Scientist: The target is a MoaD/ThiS family protein: MENDRVTTMVEIADQSGHSTLQLTKEETLERVSDSPGAWVFANNQMVQPQQLQNADWGTVGTVRIVPGLVGGA

The starting minibinder is: DSPSEEDKKLIEIYEKLVKIFRKIIKEAKTSGMSPEEILKKLSEKSGFDLSMIAENVKDGSRDEVIEHLEIIIDVLEDIIKKLKSQ

Folding the sequences together gives this model.
Amino acid sequence: MENDRVTTMVEIADQSGHSTLQLTKEETLERVSDSPGAWVFANNQMVQPQQLQNADWGTVGTVRIVPGLVGGA
Amino acid sequence: DSPSEEDKKLIEIYEKLVKIFRKIIKEAKTSGMSPEEILKKLSEKSGFDLSMIAENVKDGSRDEVIEHLEIIIDVLEDIIKKLKSQ
């Protein structure tokens, strides 16, 4: 519960450019879940989305997401 | 003032991936490779499982896949830059 209130910097890289957000773990997992095939980097290391679910948000560092390519989205 | 051993390993891995991605993108632009051929070569050269790459660029046209791979390269290069400057 407390980890869901901690935020970190999340950078999202897609066709529109880079976006930088301050997100909780729950908000980040929701975005990753909404993009099947997304590539995720935590603390500069590529991780599977399932590994992000187990991360300590207080120490995760900057998260980077490359969402899956979605036509027209 | 120098990268840790873990950071050095990540830099080496990501620089290798960037080189592989750029080579295959160049081949795709010059030879007219299909999206499926691009993904297969990426998997073979990078060591990534085919599904890991395919799901990220699912249903993309050849040009859309190429553009998306360039986005991945930009992310990798940004990480490399940050690792080298730490």

Colleague: The structures here are modeled, so every effect on binding is a prediction rather than a measurement.

Scientist: The first trial swaps the binder's Phe21 to Leu, Asn56 to Val, His68 to Ile and Lys82 to Arg. How does it fare?

Colleague: It comes out behind the starting design in the prediction, so the start remains the reference. Asn56 hydrogen-bonds to the target's backbone at Gly37 and Val66, and His68 at Pro67. Val and Ile still pack nearby, but their side chains cannot form those bonds, a likely cost. Arg82 also loses the salt bridge to target Glu11.

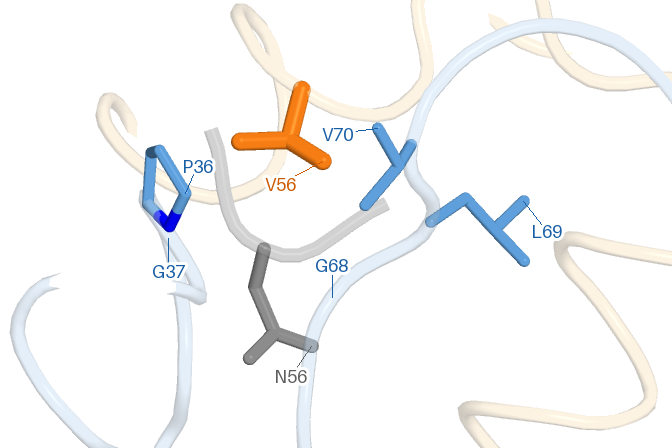
Asn56 to Val, overlaid on the new pose near target Gly37, Gly68 and Leu69, with the old side chain gray, the new orange and the target blue. These views use one predicted model apiece and draw its polar contacts as dashes; the text follows the consensus of the predictions, so the two can differ.

Scientist: What about Leu10 to Phe, Lys58 to Tyr, Glu64 to Arg and Val75 to Tyr?

Colleague: The prediction puts that far behind, with no reliable pose. In the reference, Val75 on helix 4 sits against target Phe41 and Val66, where a tyrosine may not fit.

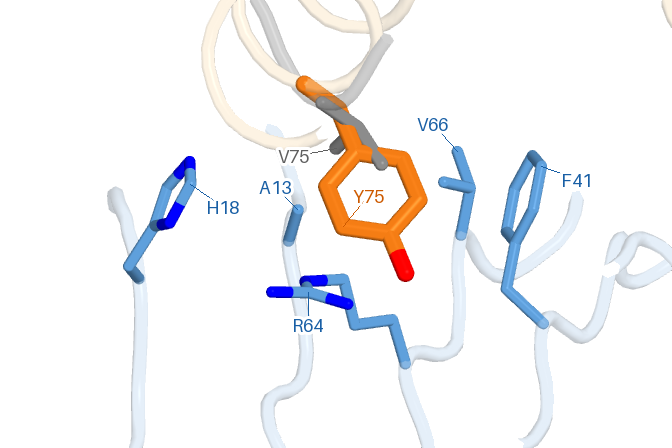
Val75 to Tyr, placed on the earlier pose near target Phe41, Arg64 and Val66.

Scientist: And Glu55 to Met, Val57 to Leu, Ile71 to Leu and Lys82 to Arg?

Colleague: This comes out behind in the prediction. Ile71 spans target Ala13, Asp14 and Gln15, whereas Leu keeps only Asp14, suggesting that branching close to the backbone suits this spot. Met55 also lets go of target Gly37, though Leu57 reaches Leu69.

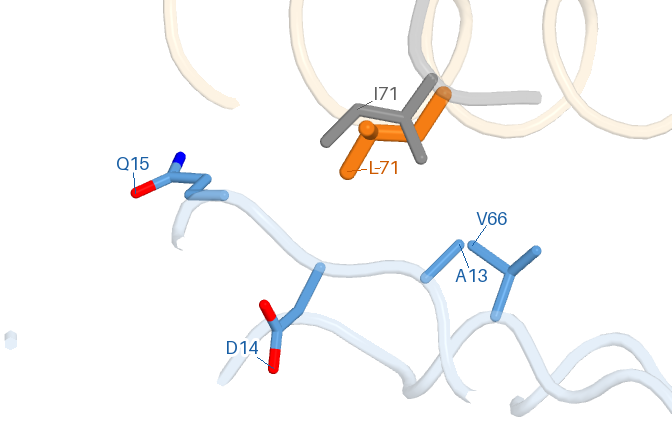
Ile71 to Leu beside target Ala13, Asp14 and Gln15.

Scientist: Suppose we swap Glu6 to Asp, Glu55 to Leu, Asn56 to Ala and Leu76 to Glu.

Colleague: That lands far behind in the prediction, and the binder has no dependable placement. Ala56 lacks the hydrogen-bonding amide, and Glu76 puts a charge where leucine meets the ring of target Phe41. Either could hurt.

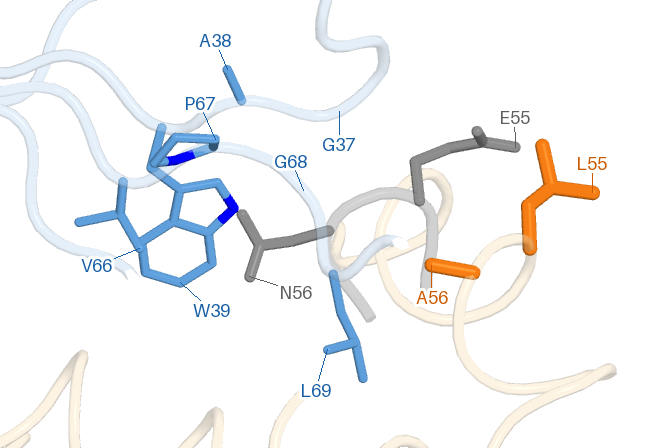
Asn56 to Ala and Glu55 to Leu on the earlier pose, near target Gly37, Trp39 and Val66.

Scientist: How about Leu10 to Phe, Phe48 to Glu, Asn56 to His and Ile71 to Asn?

Colleague: Far behind in the prediction, without a trustworthy pose. Loop residue Phe48 covers target Trp39 and Met46 in the reference, and glutamate is probably a poor partner for those hydrophobic groups. Asn71 makes another packing position polar.

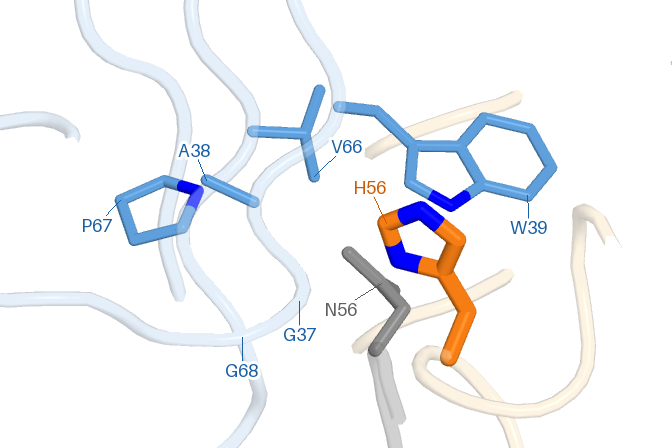
Asn56 to His on the earlier pose, near target Gly37, Trp39 and Val66.

Scientist: What happens with Ile53 to Trp, Lys58 to Leu, Ile71 to Tyr and Asp78 to Trp?

Colleague: The design falls far behind in the prediction, and its docking is uncertain. The large rings may crowd the interface, and Trp78 cannot replace the aspartate's salt bridge to target Arg64.

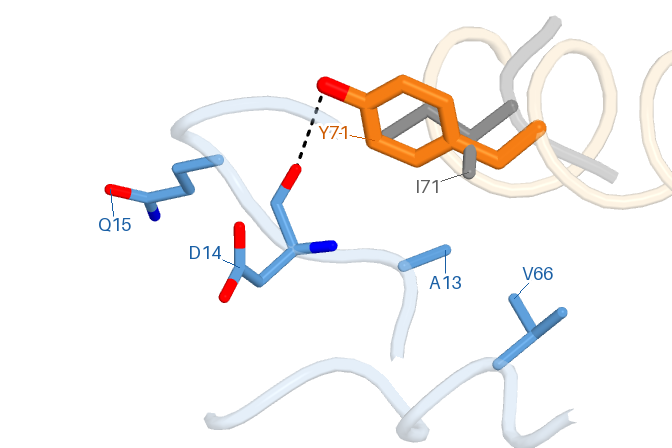
Ile71 to Tyr beside target Ala13, Asp14, Gln15 and Val66.

Scientist: Take Glu6 to Asn, Leu10 to Phe, Asn56 to Glu and His68 to Val.

Colleague: In the prediction it ends up far behind, again with no credible pose. Neither Glu56 nor Val68 has a side chain that normally donates hydrogen bonds, which plausibly leaves the target's backbone carbonyls short of partners.

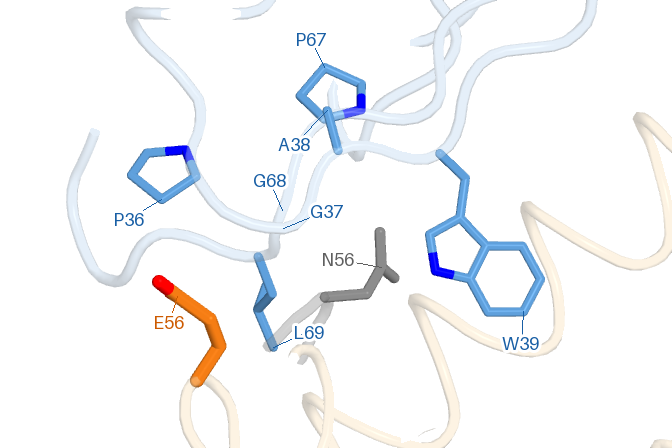
Asn56 to Glu on the earlier pose, near target Gly37, Trp39 and Leu69.

Scientist: What of Glu6 to Lys, Gly60 to Val, Ile71 to Val and Lys82 to Glu?

Colleague: This comes out ahead in the prediction and becomes the reference, carrying all four swaps forward. Lys82 paired with target Glu11 but sat near the like-charged Arg64; Glu82 forms a salt bridge with that arginine instead. Val71 keeps the isoleucine's contacts and adds target Val66, loop residue Val60 packs against target Leu69, and Lys6 reaches target Gln45. Binder Asn56 does lose its bond to target Gly37. No single swap can be credited.

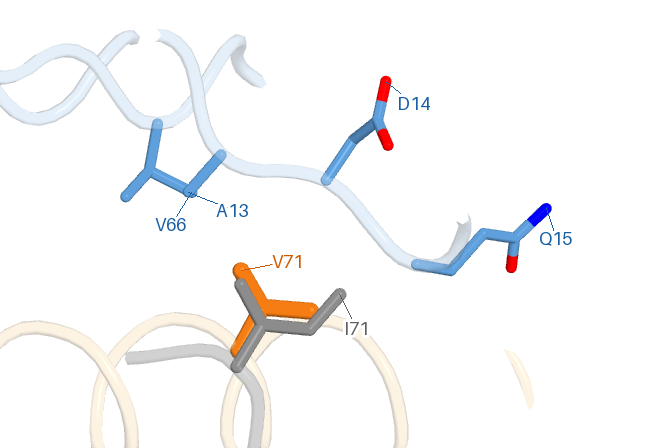
Ile71 to Val beside target Ala13, Asp14, Gln15 and Val66.

Scientist: From there, how do Tyr14 to Phe, Leu17 to Ile, His68 to Asp and Leu83 to Thr do?

Colleague: They leave it far behind the new reference in the prediction, with no convincing pose. Tyr14 on helix 1 hydrogen-bonds to the target backbone at Asn44 and Met46, and Phe lacks the hydroxyl. Asp68 may also sit poorly against target Gly68 and Leu69.

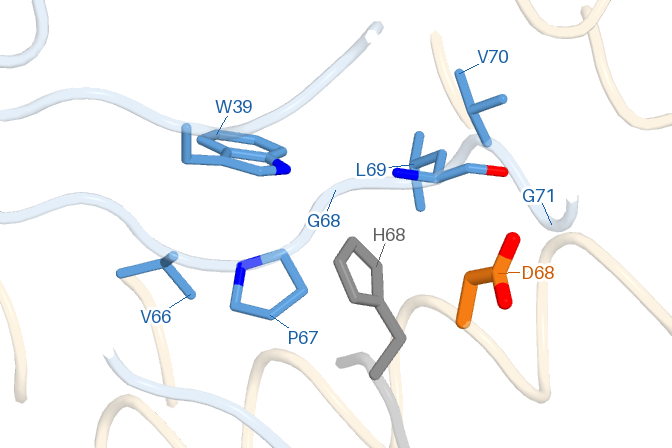
His68 to Asp near target Pro67, Gly68 and Leu69.

Scientist: And Lys19 to Ser, Ile53 to Leu, Ile72 to Leu and Ile79 to Met?

Colleague: The prediction has it about level, so the reference stays. Leu72 still meets target Trp39 and Val66, and Met79 still meets Phe41, Asn44 and Arg64, so similar hydrophobic side chains seem tolerated there. Leu53 only grazes the target, and position 19 makes no lasting contact either way.

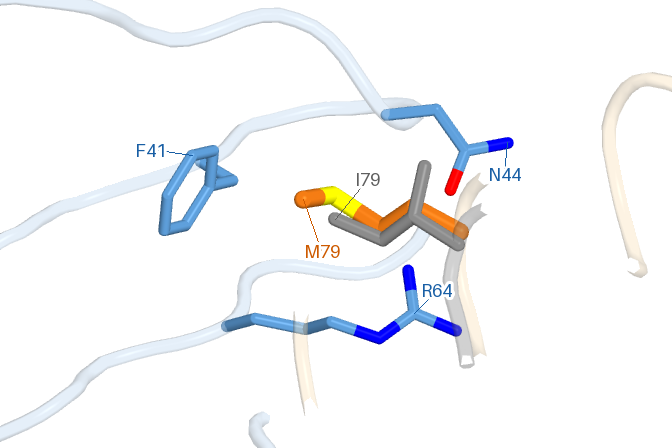
Ile79 to Met beside target Phe41, Asn44 and Arg64.

Scientist: Consider Lys6 to Gly, Val57 to Phe, Val75 to Ile and Leu76 to Met.

Colleague: That comes out behind in the prediction. Gly6 loses target Gln45 and may loosen helix 1. Ile75 trades target Val66 for Ala13 and Arg64, Met76 keeps Phe41, and Phe57 gains Leu69. With these gains and losses, the contacts give no clear cause.

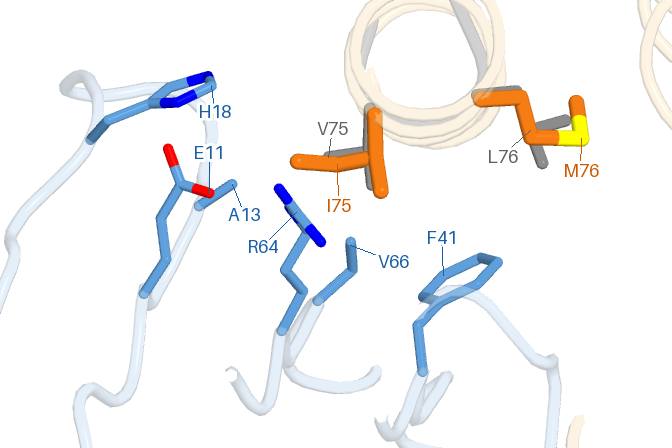
Val75 to Ile and Leu76 to Met near target Ala13, Phe41, Arg64 and Val66.

Scientist: What about Lys6 to Arg, Leu10 to Thr, Tyr14 to Trp and Phe48 to Leu?

Colleague: Behind, in the prediction. Trp14 keeps the bond to target Asn44 but loses the one to Met46 and the packing on Phe41, so it may fit less well than tyrosine. Thr10 hydrogen-bonds to target Gln45 as Arg6 leaves it, and Leu48 shifts from target Met46 to Trp39.

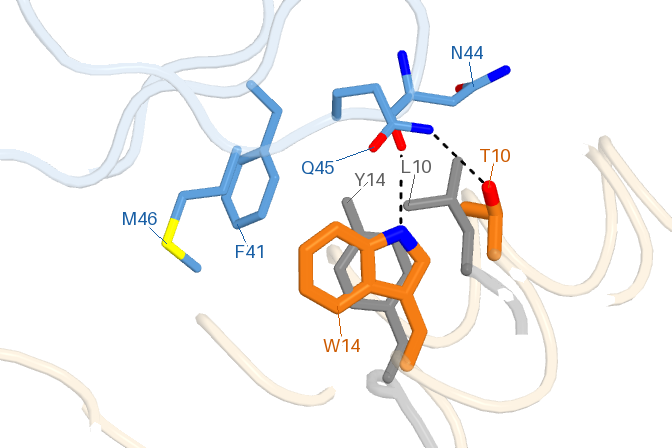
Tyr14 to Trp and Leu10 to Thr near target Phe41, Asn44, Gln45 and Met46.

Scientist: And if we swap Tyr14 to Arg, Asn56 to Pro, Glu64 to Gln and Ile79 to Leu?

Colleague: The prediction places it far behind, and the binder docks differently. Arg14 and Leu79 leave the target's Phe41 region for its tail around Val70. Losing the tyrosine and putting proline into helix 3 could each undermine the earlier fit.

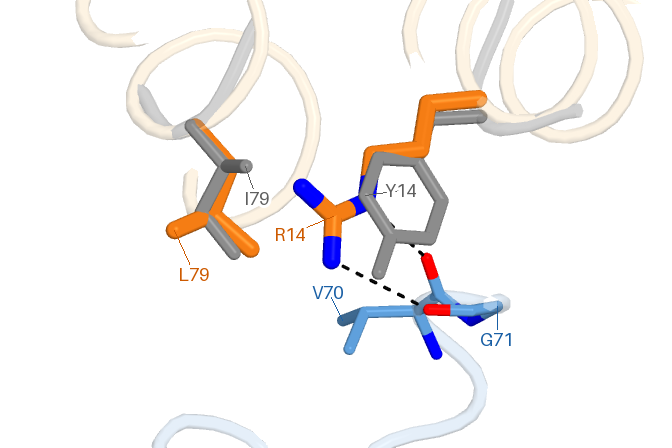
Tyr14 to Arg and Ile79 to Leu, overlaid on the new pose near target Val70 and Gly71.

Scientist: How do Phe48 to Ala, Val60 to Leu, Ile72 to Val and Leu76 to Lys fare?

Colleague: Together they come out far behind in the prediction, with no settled pose. Ala48 and Val72 shrink side chains covering target Met46, Trp39 and Val66, while Lys76 brings a charge to Phe41. That probably erodes the hydrophobic center of the interface.

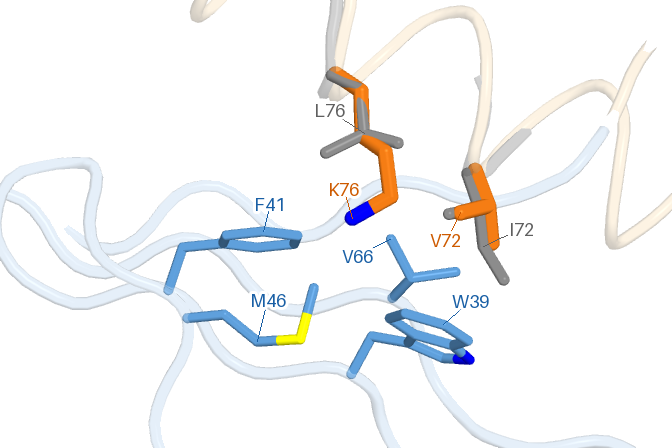
Ile72 to Val and Leu76 to Lys on the earlier pose, near target Trp39, Phe41 and Val66.

Scientist: Take Tyr14 to Met, Phe48 to Arg, Asn56 to Pro and Glu67 to Asp.

Colleague: This finishes far behind in the prediction. Asp67 still meets target Gln15, but Met14, Arg48 and Pro56 only brush the target. The backbone hydrogen bonds made by Tyr14 and Asn56 are gone, which likely matters.

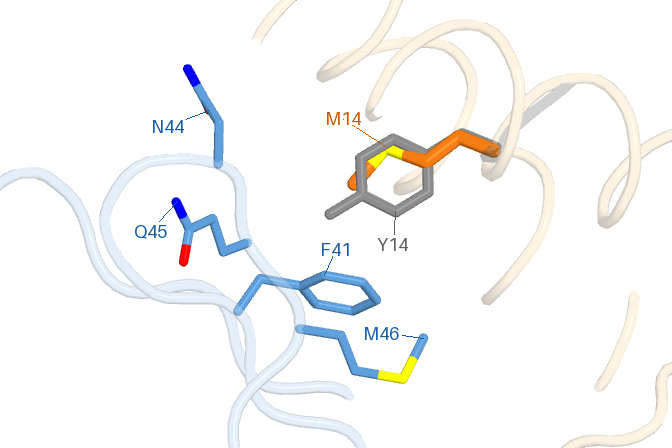
Tyr14 to Met near target Phe41, Asn44 and Met46.

Scientist: What about Leu17 to Val, Phe21 to Trp, Glu82 to Asn and Leu83 to Lys?

Colleague: In the prediction, it comes out behind. Trp21 keeps target Trp39, but Val17 makes no lasting contact and Lys83 hardly reaches target Asn44. Neutral Asn82 gives up the salt bridge to target Arg64. Binder Asp78 takes it over, so weaker packing may share the blame.

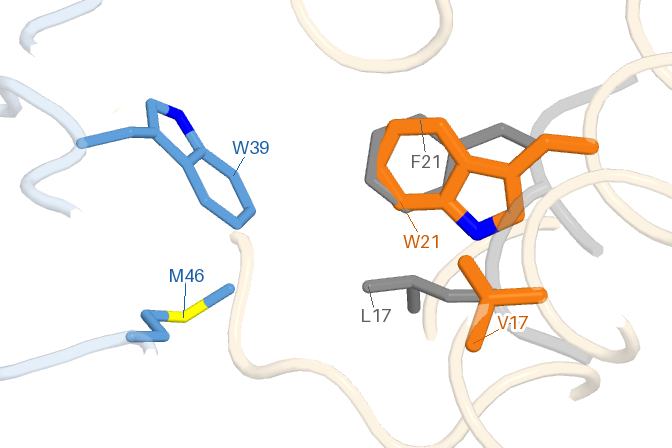
Phe21 to Trp and Leu17 to Val near target Trp39 and Met46.

Scientist: And Tyr14 to Phe, Phe21 to Asn, Asn56 to Leu and His68 to Tyr?

Colleague: The prediction leaves that far behind. Phe14 still packs on target Phe41, yet it and Leu56 lose their hydrogen bonds to the target backbone. Tyr68 gains a bond to target Trp39, but binder positions 21, 50 and 53 all lose that ring. Those losses seem to outweigh the new bond.

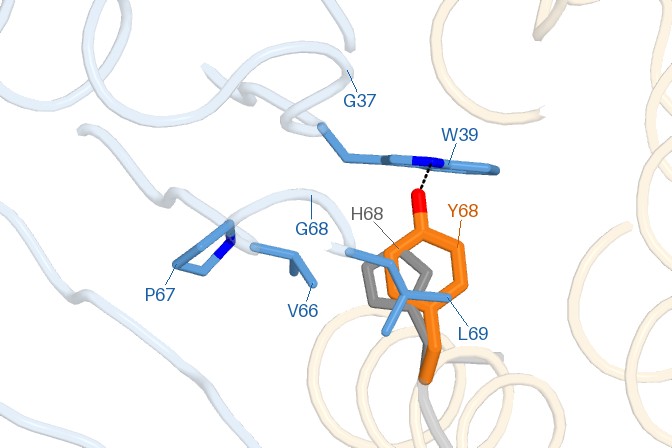
His68 to Tyr near target Trp39, Gly68 and Leu69.

Scientist: Suppose we swap Phe48 to Met, Ile53 to Tyr, Val65 to Tyr and Val75 to Trp.

Colleague: It comes out far behind in the prediction, in a different pose. Tyr53 bonds to the backbone of target Val47, but Trp75 abandons target Phe41 and Val66 for the area around Gln15 and Pro67. As with Tyr75, the ring may be too large for the valine's place.

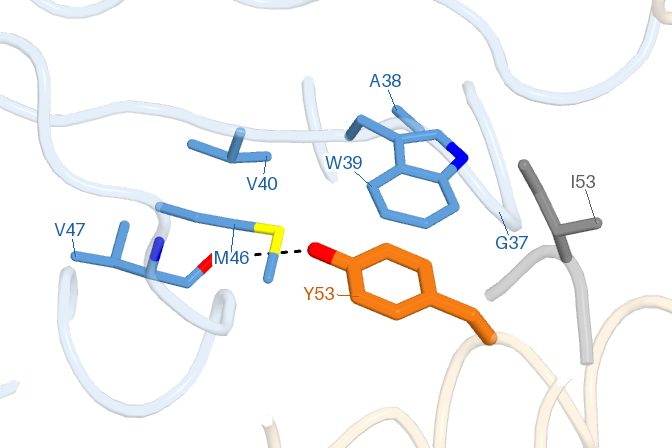
Ile53 to Tyr, overlaid on the new pose near target Ala38, Trp39 and Val47.

Scientist: How about Ile53 to Leu, Asn56 to Gln, Glu67 to Gly and Ile79 to Met?

Colleague: The prediction puts this ahead, and it becomes the reference with all four swaps. Gln56 keeps the bond to target Leu69 and adds one to the backbone of Gly37, perhaps through its longer reach. Gly67 mostly releases target Gln15, which now hydrogen-bonds to the backbone of binder Glu64. Met79 retains its contacts, while Leu53 loosens on target Trp39. Those two were in the level trial, which hints at Gln56 or Gly67 as the source of the gain without isolating either.

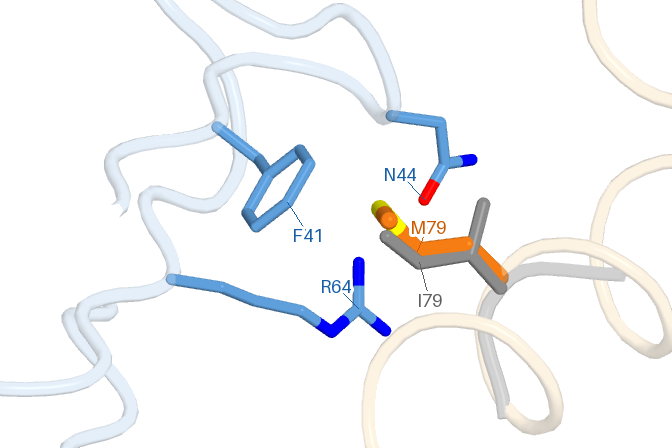
Ile79 to Met beside target Phe41, Asn44 and Arg64.

Scientist: Which design is best overall?

Colleague: That last one, which comes out far ahead of the start in the prediction, with a confidently modeled interface: DSPSEKDKKLIEIYEKLVKIFRKIIKEAKTSGMSPEEILKKLSEKSGFDLSMLAEQVKDVSRDEVIGHLEVIIDVLEDMIKELKSQ

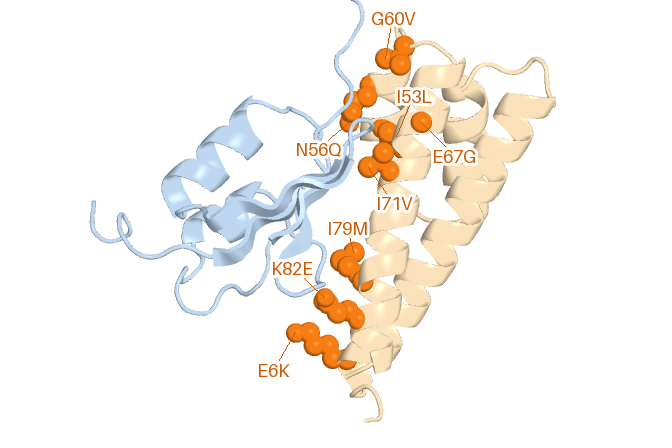
The final complex, with the target pale blue, the binder pale orange and side chains changed from the start as orange spheres.

Scientist: So what does this target want from a binder?

Colleague: The predictions favor hydrophobic cover over the target's Trp39, Phe41 and Val66, supplied by Phe21 and by helix 4: compact valines at 71 and 75, Ile or Leu at 72, Leu at 76, and Ile or Met at 79. Around that, they favor partners for the target's backbone, namely Tyr14 at Asn44 and Met46, and an amide at 56, with Gln in the best design. At the edges, Glu82 pairs with target Arg64, Lys6 meets Gln45, Leu83 meets Asn44, and Val60 and His68 rest on Leu69.

They disfavor large rings at 71 or 75, charges at 48 or 76, replacing Tyr14, and losing the amide at 56. Since the swaps always come in groups, each preference is an inference.